# Side-chain replacements in a nanobody designed against an Asp23/Gls24 family protein

The target is an Asp23/Gls24 family envelope stress response protein from Caldisericum exile.

Target sequence: MSKIILTIDALSSIIENVVLNIEGVKGLYGKSPVKCVFEDSIINVEVNVVARFDYDLRNLGNLIAETVKLEVENITPFKVSEIIVIFGDISYES

Starting nanobody (the binder, numbered sequentially along its chain): QVQLVESGGGLVQAGGSLRLSCAVSGRTFSKYDFGWFRQAPGKEREFVAGIFSPGNITYVADSAKGRFTISRDNAKNSVYLQMDSLKPEDTALYYCAAGRDPDSNYFYKEEDFAYWGQGTQVTVSS

The two are predicted to dock like this:
């Protein structure tokens, strides 16, 4: 088994990139839009995003959460316990 | 029927913090969306923050961004509002509300919520 070294900052950057590629996400909100807390083989993630105006926030939020969970669990040996998606803003520019 | 009971309000100095709780009774807590609204004296009731079923997907009003966090605990059938960096203009009666409209993008309005609590008073002094 290969050794994997991944910092919290590196994981946060990967999550940012994944989220920015989701259709309906216009951007990230705030100075620290992704927060990761690692404890006892469990990772909790909070992402703060700007959504497009014409997207259903429930469906987009679930897509963001599912996509982040899959990516984190693909690149780490640990499980994601909780993903919090915050829509900090909605962009009315198409 | 769903009943909502808010608690945790009180008097706090500007810059302080409070955590409001909303105990939810009745069936199917996990299927409801929840929101916090507030009404200041002489003003219309306004949206503060919302949280969507089934996960922890939230939206926060401009007036509360960066300061307030909504959360839910499905095991305790409770909804919370953590309020930090409180200002005198946050003084209001705070209401917890529940609704069930999974496809609505306009849900930050009172008409999107069918069930309401009686409110808990938050007073922020300078």
């Amino acid at each position: 088994m290969s050794k994997i070294i991944l910092t919290i900052d590196a994981l946060s950057s990967i999550i940012e990139n994944v989220v920015l590629n989701i259709e309906g996400v216009k951007g990230l909100y705030g100075k620290s839009p992704v927060k990761c807390v690692f404890e006892d083989s469990i990772i909790n993630v909070e992402v703060n995003v700007v959504a497009r105006f014409d997207y259903d926030l429930r469906n987009l939020g679930n897509l963001i959460a599912e996509t982040v969970k899959l990516e984190v669990e693909n690149i780490t040996p640990f499980k994601v316990s909780e993903i919090i998606v915050i829509f900090g803003d909605i962009s009315y520019e198409s | 029927q769903v009943q909502l009971v808010e608690s945790g309000g009180g008097l706090v100095q500007a810059g302080g913090s409070l955590r409001l709780s909303c105990a939810v009774s009745g069936r199917t807590f996990s299927k409801y969306d929840f929101g916090w609204f507030r009404q200041a004296p002489g003003k219309e009731r306004e949206f503060v923050a919302g949280i969507f079923s089934p996960g922890n997907i939230t939206y926060v009003a401009d007036s509360a961004k960066g300061r307030f966090t909504i959360s839910r605990d499905n095991a305790k059938n409770s909804v919370y509002l953590q309020m930090d960096s409180l200002k005198p203009e946050d003084t209001a009666l705070y209401y917890c509300a529940a609704g069930r409209d999974p496809d609505s993008n306009y849900f930050y309005k009172e008409e999107d919520f069918a069930y309401w609590g009686q409110g808990t008073q938050v007073t922020v002094s300078s």

All structures described here, and every gain, loss or absence of change in binding, are computed rather than measured.

## The target's strand and neighbouring helix

The first design combines two binder replacements, Thr58→Arg in CDR2 and Asp101→Trp in CDR3, and predicted binding is improved. Binder Arg58 keeps the threonine's backbone hydrogen bonds to target Val85 and Phe87 and adds side-chain packing against Ile84 on the same strand. Trp101 only grazes the target's own Arg58, a helix residue with which Asp101 made a backbone hydrogen bond. Elsewhere, binder Val60 gains a backbone hydrogen bond to Phe87 and binder Ile57 meets target Arg58, while binder Asn105 leaves target Asp56. Better coverage of the strand may help, but this design cannot separate the two replacements. Both are carried forward in the parent, the best design so far.

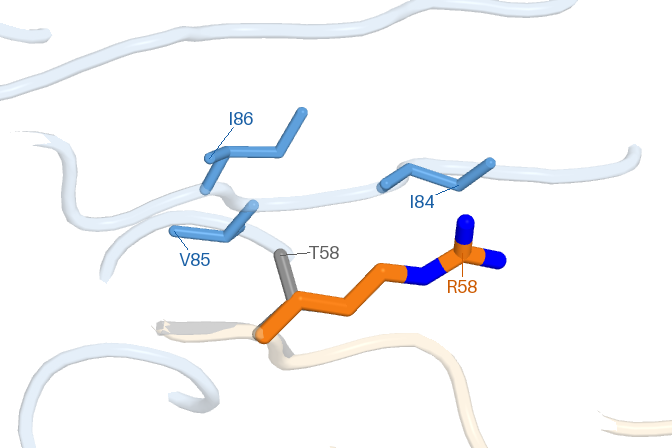
Binder Thr58→Arg beside target Ile84, Val85 and Ile86, with the old side chain in gray, the new one in orange and target residues in blue. Here and below, any dashes link polar atoms that lie close in one sampled model; the discussion ignores those that don't recur across predictions.

With Asp33→Glu in CDR1, computed binding goes down sharply. The parent's aspartate forms a salt bridge with target Arg58, whereas the glutamate design cannot be placed on the target with confidence. Since the charge is conserved, the site probably depends on the exact reach of the carboxylate.

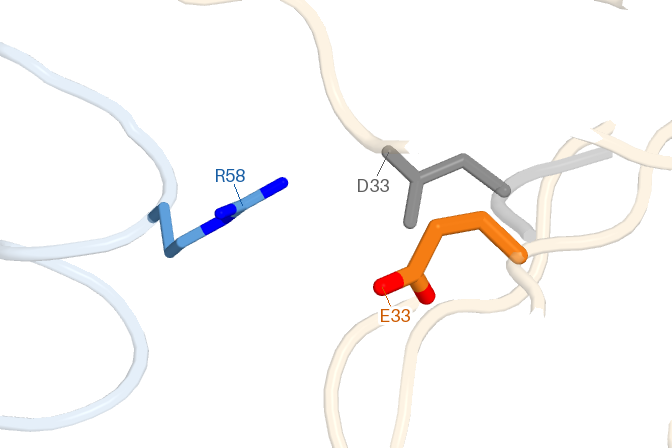
Binder Asp33→Glu, shown with target Arg58.

Tyr59→Val in CDR2 brings a large improvement in predicted binding. The tyrosine lies against target Phe87 and Ile90, and the valine retains only Ile90 in this model, so the contacts do not explain the gain. A compact, β-branched residue may simply suit this strand better than a bulky ring. Val59 joins the parent.

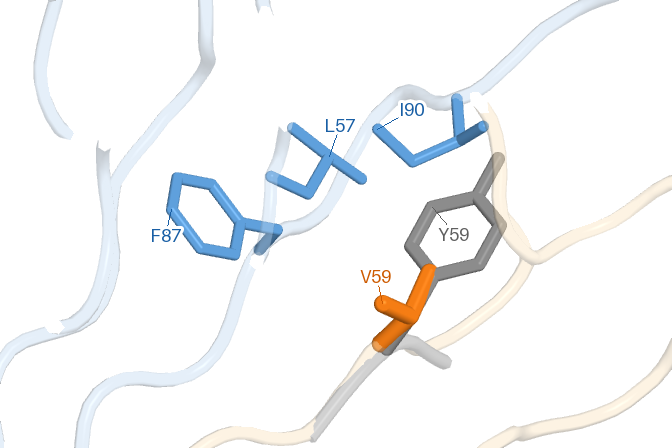
Binder Tyr59→Val, shown with target Leu57, Phe87 and Ile90.

Predicted binding is reduced by Phe52→Ile, also in CDR2. The phenylalanine rests on both Leu57 and Arg58 of the target helix, but isoleucine reaches only the arginine. Hydrophobic character alone appears insufficient where a broad ring can span both residues. The parent keeps Phe52.

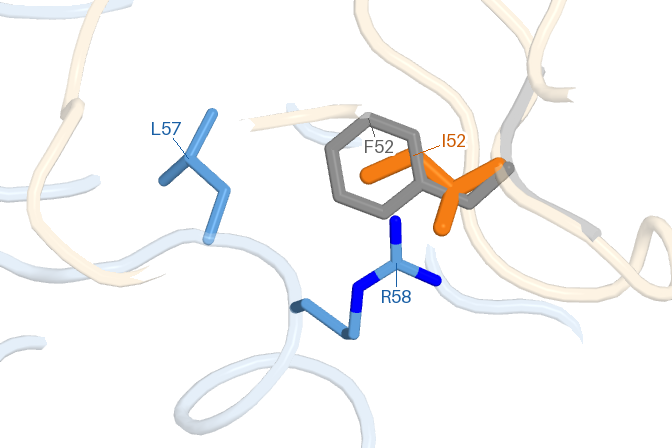
Binder Phe52→Ile, shown with target Leu57 and Arg58.

## CDR3 and the middle of CDR2

Pro102→Val and Phe113→Trp, made together in CDR3, leave predicted binding essentially unchanged. Neither position holds a persistent contact with the target before or after. Binder Ser104 gains hydrogen bonds to target Asp56 and the backbone of Leu57, and binder Arg58 now touches target Ile86, but these additions bring no net benefit. Neither replacement is retained.

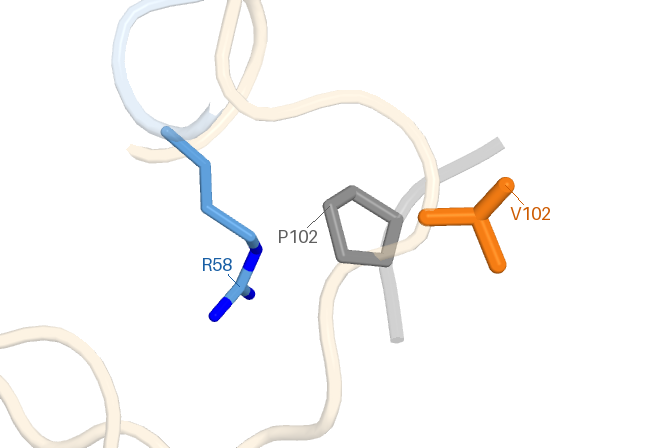
Binder Pro102→Val, shown with target Arg58.

When CDR2 carries Ile57→Phe, computed binding goes down steeply. The parent's isoleucine sits between the target's helix and strand, touching Arg58, Gly61 and Asn62 on one side and Phe87 on the other. The phenylalanine design yields no reliable binding arrangement. The space beside Gly61 presumably accommodates a branched aliphatic group more readily than a larger, rigid ring.

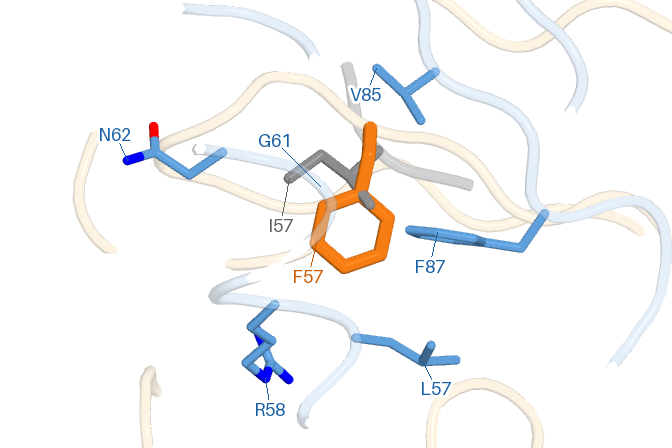
Binder Ile57→Phe, shown with target Leu57, Arg58, Gly61, Asn62, Val85 and Phe87.

The next design has binder Arg58→Ala, and predicted binding is greatly reduced. The backbone hydrogen bonds to target Val85 and Phe87 survive, but alanine is too short to lie against Ile84. This suggests that the side chain makes a substantial contribution beyond the strand pairing, probably through its long aliphatic stem.

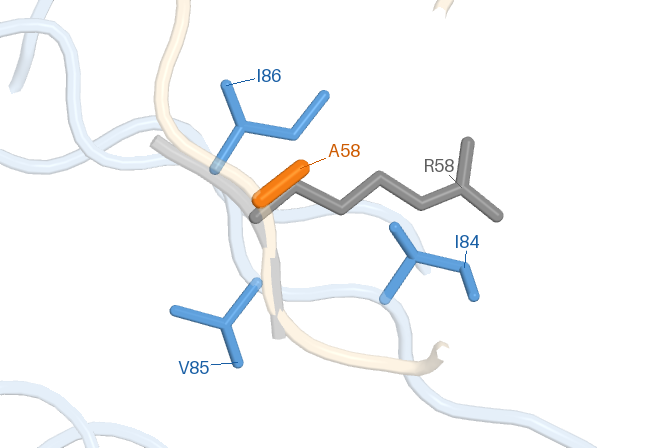
Binder Arg58→Ala, shown with target Ile84, Val85 and Ile86.

Ile57→Arg in the binder causes a large fall in computed binding. In place of the isoleucine's fit between helix and strand, there is no dependable model of the complex. Arginine is likely too long for this space, and it would bring a positive charge close to target Arg58.

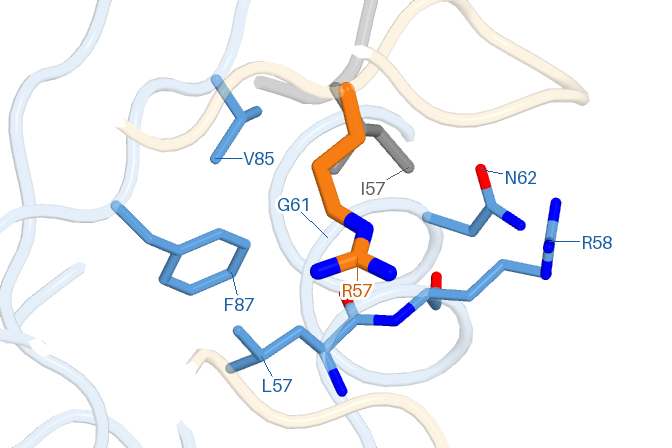
Binder Ile57→Arg, laid onto the parent's pose, with target Leu57, Arg58, Gly61, Asn62, Val85 and Phe87.

For binder Arg58→Ser, computed binding goes down markedly. Like alanine, serine preserves the backbone pairing with target Val85 and Phe87 and gives up Ile84. The binder also shifts, so that its Ile57 leaves target Arg58 and its framework Lys65 meets target Gly88. A small polar group seems no better than a methyl at covering the hydrophobic strand, and the parent keeps its arginine.

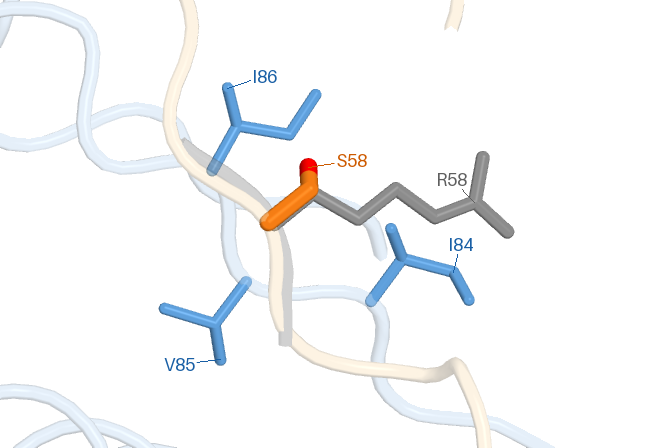
Binder Arg58→Ser, shown with target Ile84, Val85 and Ile86.

Made on its own, Pro102→Val in CDR3 leaves predicted binding about the same. The proline has no lasting contact, and the valine merely brushes target Asp56, while binder Trp101 picks up a backbone hydrogen bond to target Arg58. Together with the earlier double replacement, this suggests that position 102 is peripheral. Proline stays.

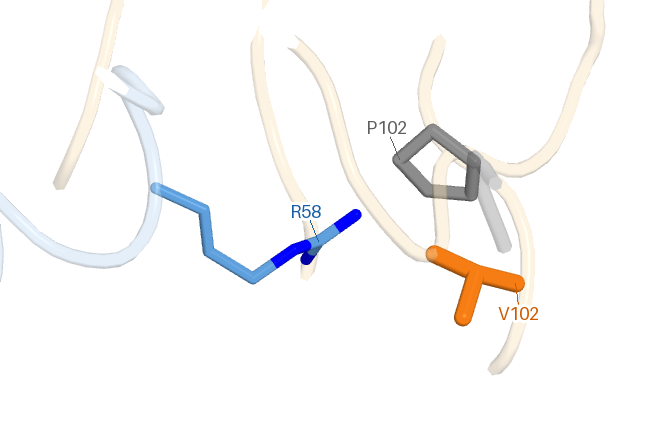
Binder Pro102→Val, shown with target Arg58.

Predicted binding is virtually unchanged by binder Arg58→Gln. Glutamine maintains the backbone hydrogen bonds to target Val85 and Phe87, and it lies against Ile86 where arginine lies against Ile84. The positive charge therefore appears dispensable. What distinguishes these residues from alanine and serine is plausibly the length to reach one of the strand's isoleucines. With no gain, the parent is retained.

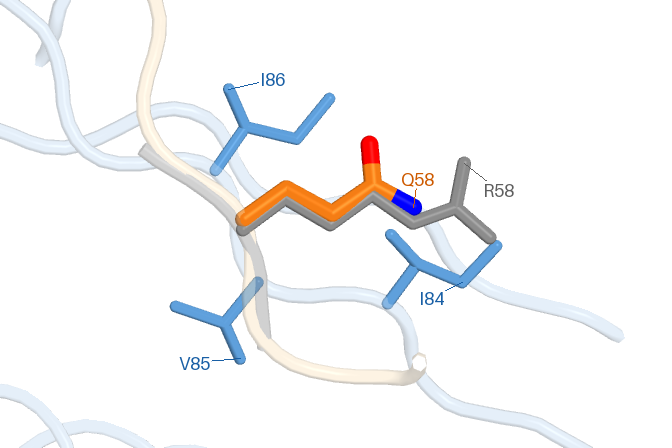
Binder Arg58→Gln, shown with target Ile84, Val85 and Ile86.

## Around the target's helix and Tyr92 loop

Asp33→Tyr in CDR1 reduces predicted binding severely. The salt bridge to target Arg58 disappears, and the tyrosine finds no stable contact in its place. Although aromatic rings can stack on arginine, none of that is seen here. Read alongside the glutamate design, the result points to a need for both negative charge and short reach.

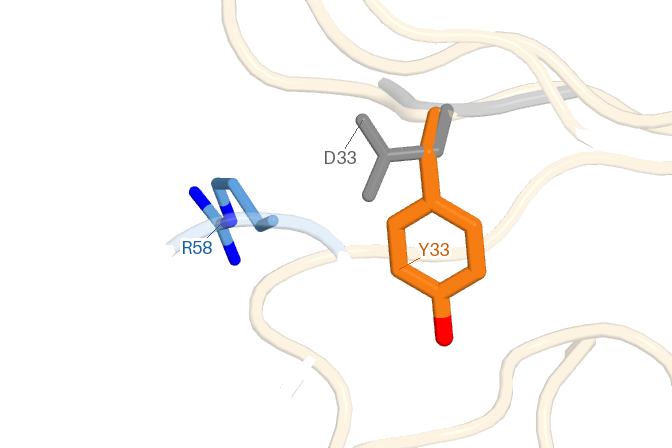
Binder Asp33→Tyr, shown with target Arg58.

Computed binding goes down a long way with Phe52→Gln in CDR2. The ring that covers target Leu57 and Arg58 is gone, and the complex can no longer be modelled confidently. Isoleucine, which keeps part of that packing, costs less, so both hydrophobicity and breadth seem to matter at this position.

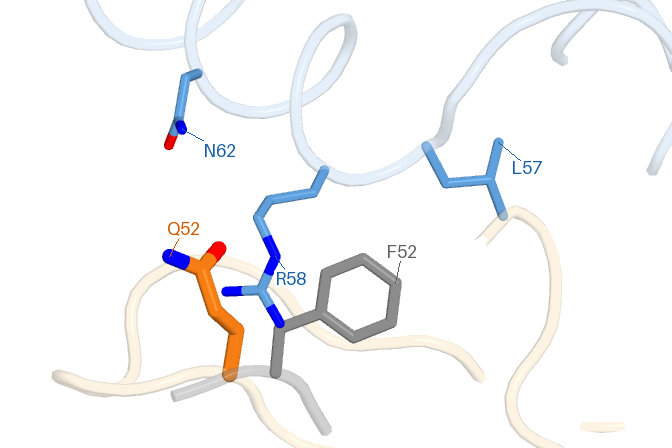
Binder Phe52→Gln, shown with target Leu57, Arg58 and Asn62.

Under Ile57→Gly in the binder, predicted binding is reduced. Glycine gives up the packing against the helix and only skims target Val85 and Phe87. The binder settles differently, with its Phe52 reaching Phe87 and its Asn56 meeting target Ala65 and the backbone of Ile83. Binder Val60 loses its backbone hydrogen bond to Phe87, and binder Asp62 moves away from the like charge of target Asp89. Such rearrangement may explain why an empty space costs less than an oversized residue. Ile57 remains in the parent.

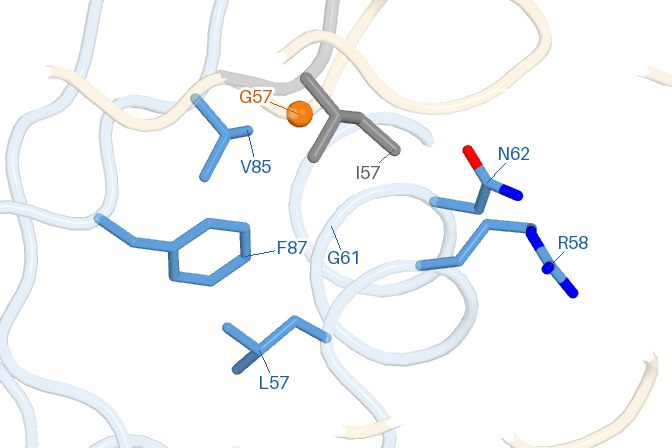
Binder Ile57→Gly, shown with target Leu57, Arg58, Gly61, Asn62, Val85 and Phe87.

With Tyr108→Trp in CDR3, computed binding goes up. The tyrosine makes only glancing contact with Tyr92 in a target loop, and the tryptophan lightly touches both Tyr92 and target Leu57. Meanwhile, binder Ile57 loses contact with target Arg58. The larger ring may shield a little more hydrophobic surface, although such faint contacts do not fully account for the gain. Trp108 is carried into the parent.

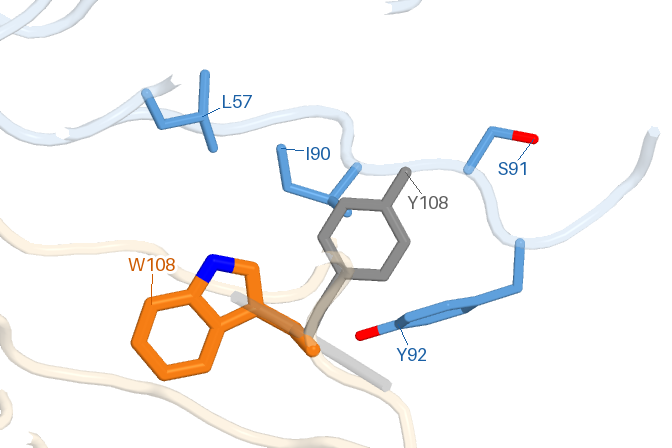
Binder Tyr108→Trp, shown with target Leu57, Ile90, Ser91 and Tyr92.

Binder Ile57→Gln lowers predicted binding by a wide margin. Like isoleucine, glutamine touches target Gly61 and Phe87, and it adds hydrogen bonds to Asn62 and the backbone of target Arg58. However, the binder shifts: its Val59 leaves target Ile90, its Val60 loses both Ile86 and the backbone bond to Phe87, and its Arg100 approaches the like-charged target Arg58. The new polar contacts apparently come at the expense of the strand pairing and the packing around it. The replacement is not kept.

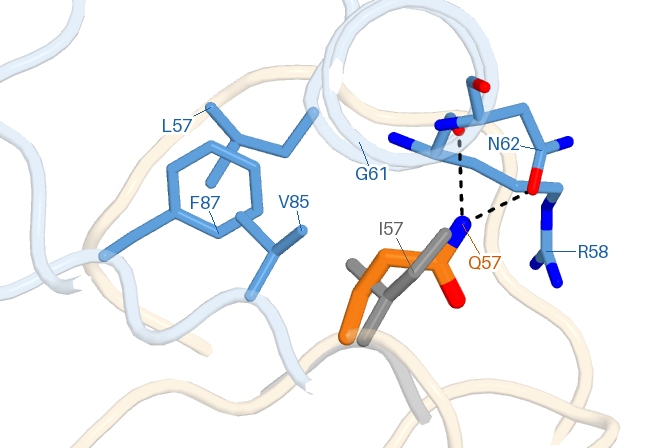
Binder Ile57→Gln, shown with target Leu57, Arg58, Gly61, Asn62, Val85 and Phe87.

## The complex as a whole

The best design overall carries Thr58→Arg, Tyr59→Val, Asp101→Trp and Tyr108→Trp. Its interface is modelled with confidence, and its predicted binding is greatly improved over the starting nanobody.

Final sequence: QVQLVESGGGLVQAGGSLRLSCAVSGRTFSKYDFGWFRQAPGKEREFVAGIFSPGNIRVVADSAKGRFTISRDNAKNSVYLQMDSLKPEDTALYYCAAGRWPDSNYFWKEEDFAYWGQGTQVTVSS

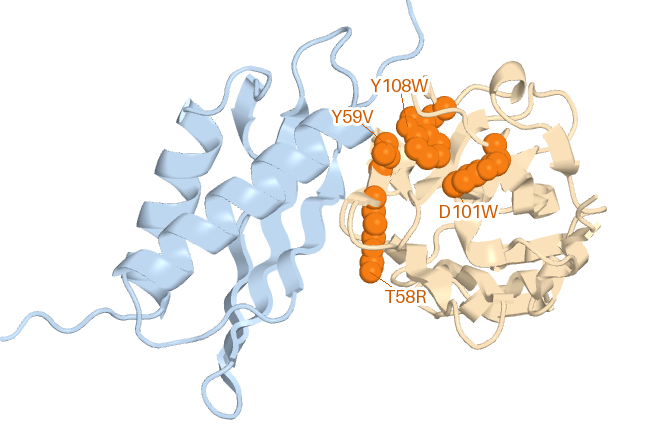
The whole final complex, with the target in pale blue, the binder in pale orange and the side chains that differ from the start as orange spheres.

## What the target wants from a binder

The predictions favor a binder that pairs with the target's strand while fitting closely against the adjacent helix. Binder Asn56, Arg58 and Val60 supply the backbone hydrogen bonds to target Val85 and Phe87. Position 58 also needs a side chain long enough to reach Ile84 or Ile86, with arginine and glutamine performing similarly. At position 59, compact valine is strongly preferred to tyrosine, and in the final model it touches target Leu57, Phe87 and Ile90.

Against the helix, the models favor a short acidic residue at binder position 33 to pair with target Arg58, and a phenylalanine ring at position 52 to span target Leu57 and Arg58. Position 57 calls for a medium-sized, branched hydrophobe between target Gly61, Asn62 and Phe87, where isoleucine surpasses every alternative tried. CDR3 appears more tolerant at the positions sampled. Tryptophan is favored at 108, while the contribution of Trp101 is never isolated.

The predictions argue against lengthening or neutralizing binder Asp33, removing the ring of Phe52, cutting position 58 down to alanine or serine, and putting bulky, charged or polar residues, or glycine, at position 57. Added hydrogen bonds do not by themselves improve computed binding, particularly when the strand pairing is disturbed.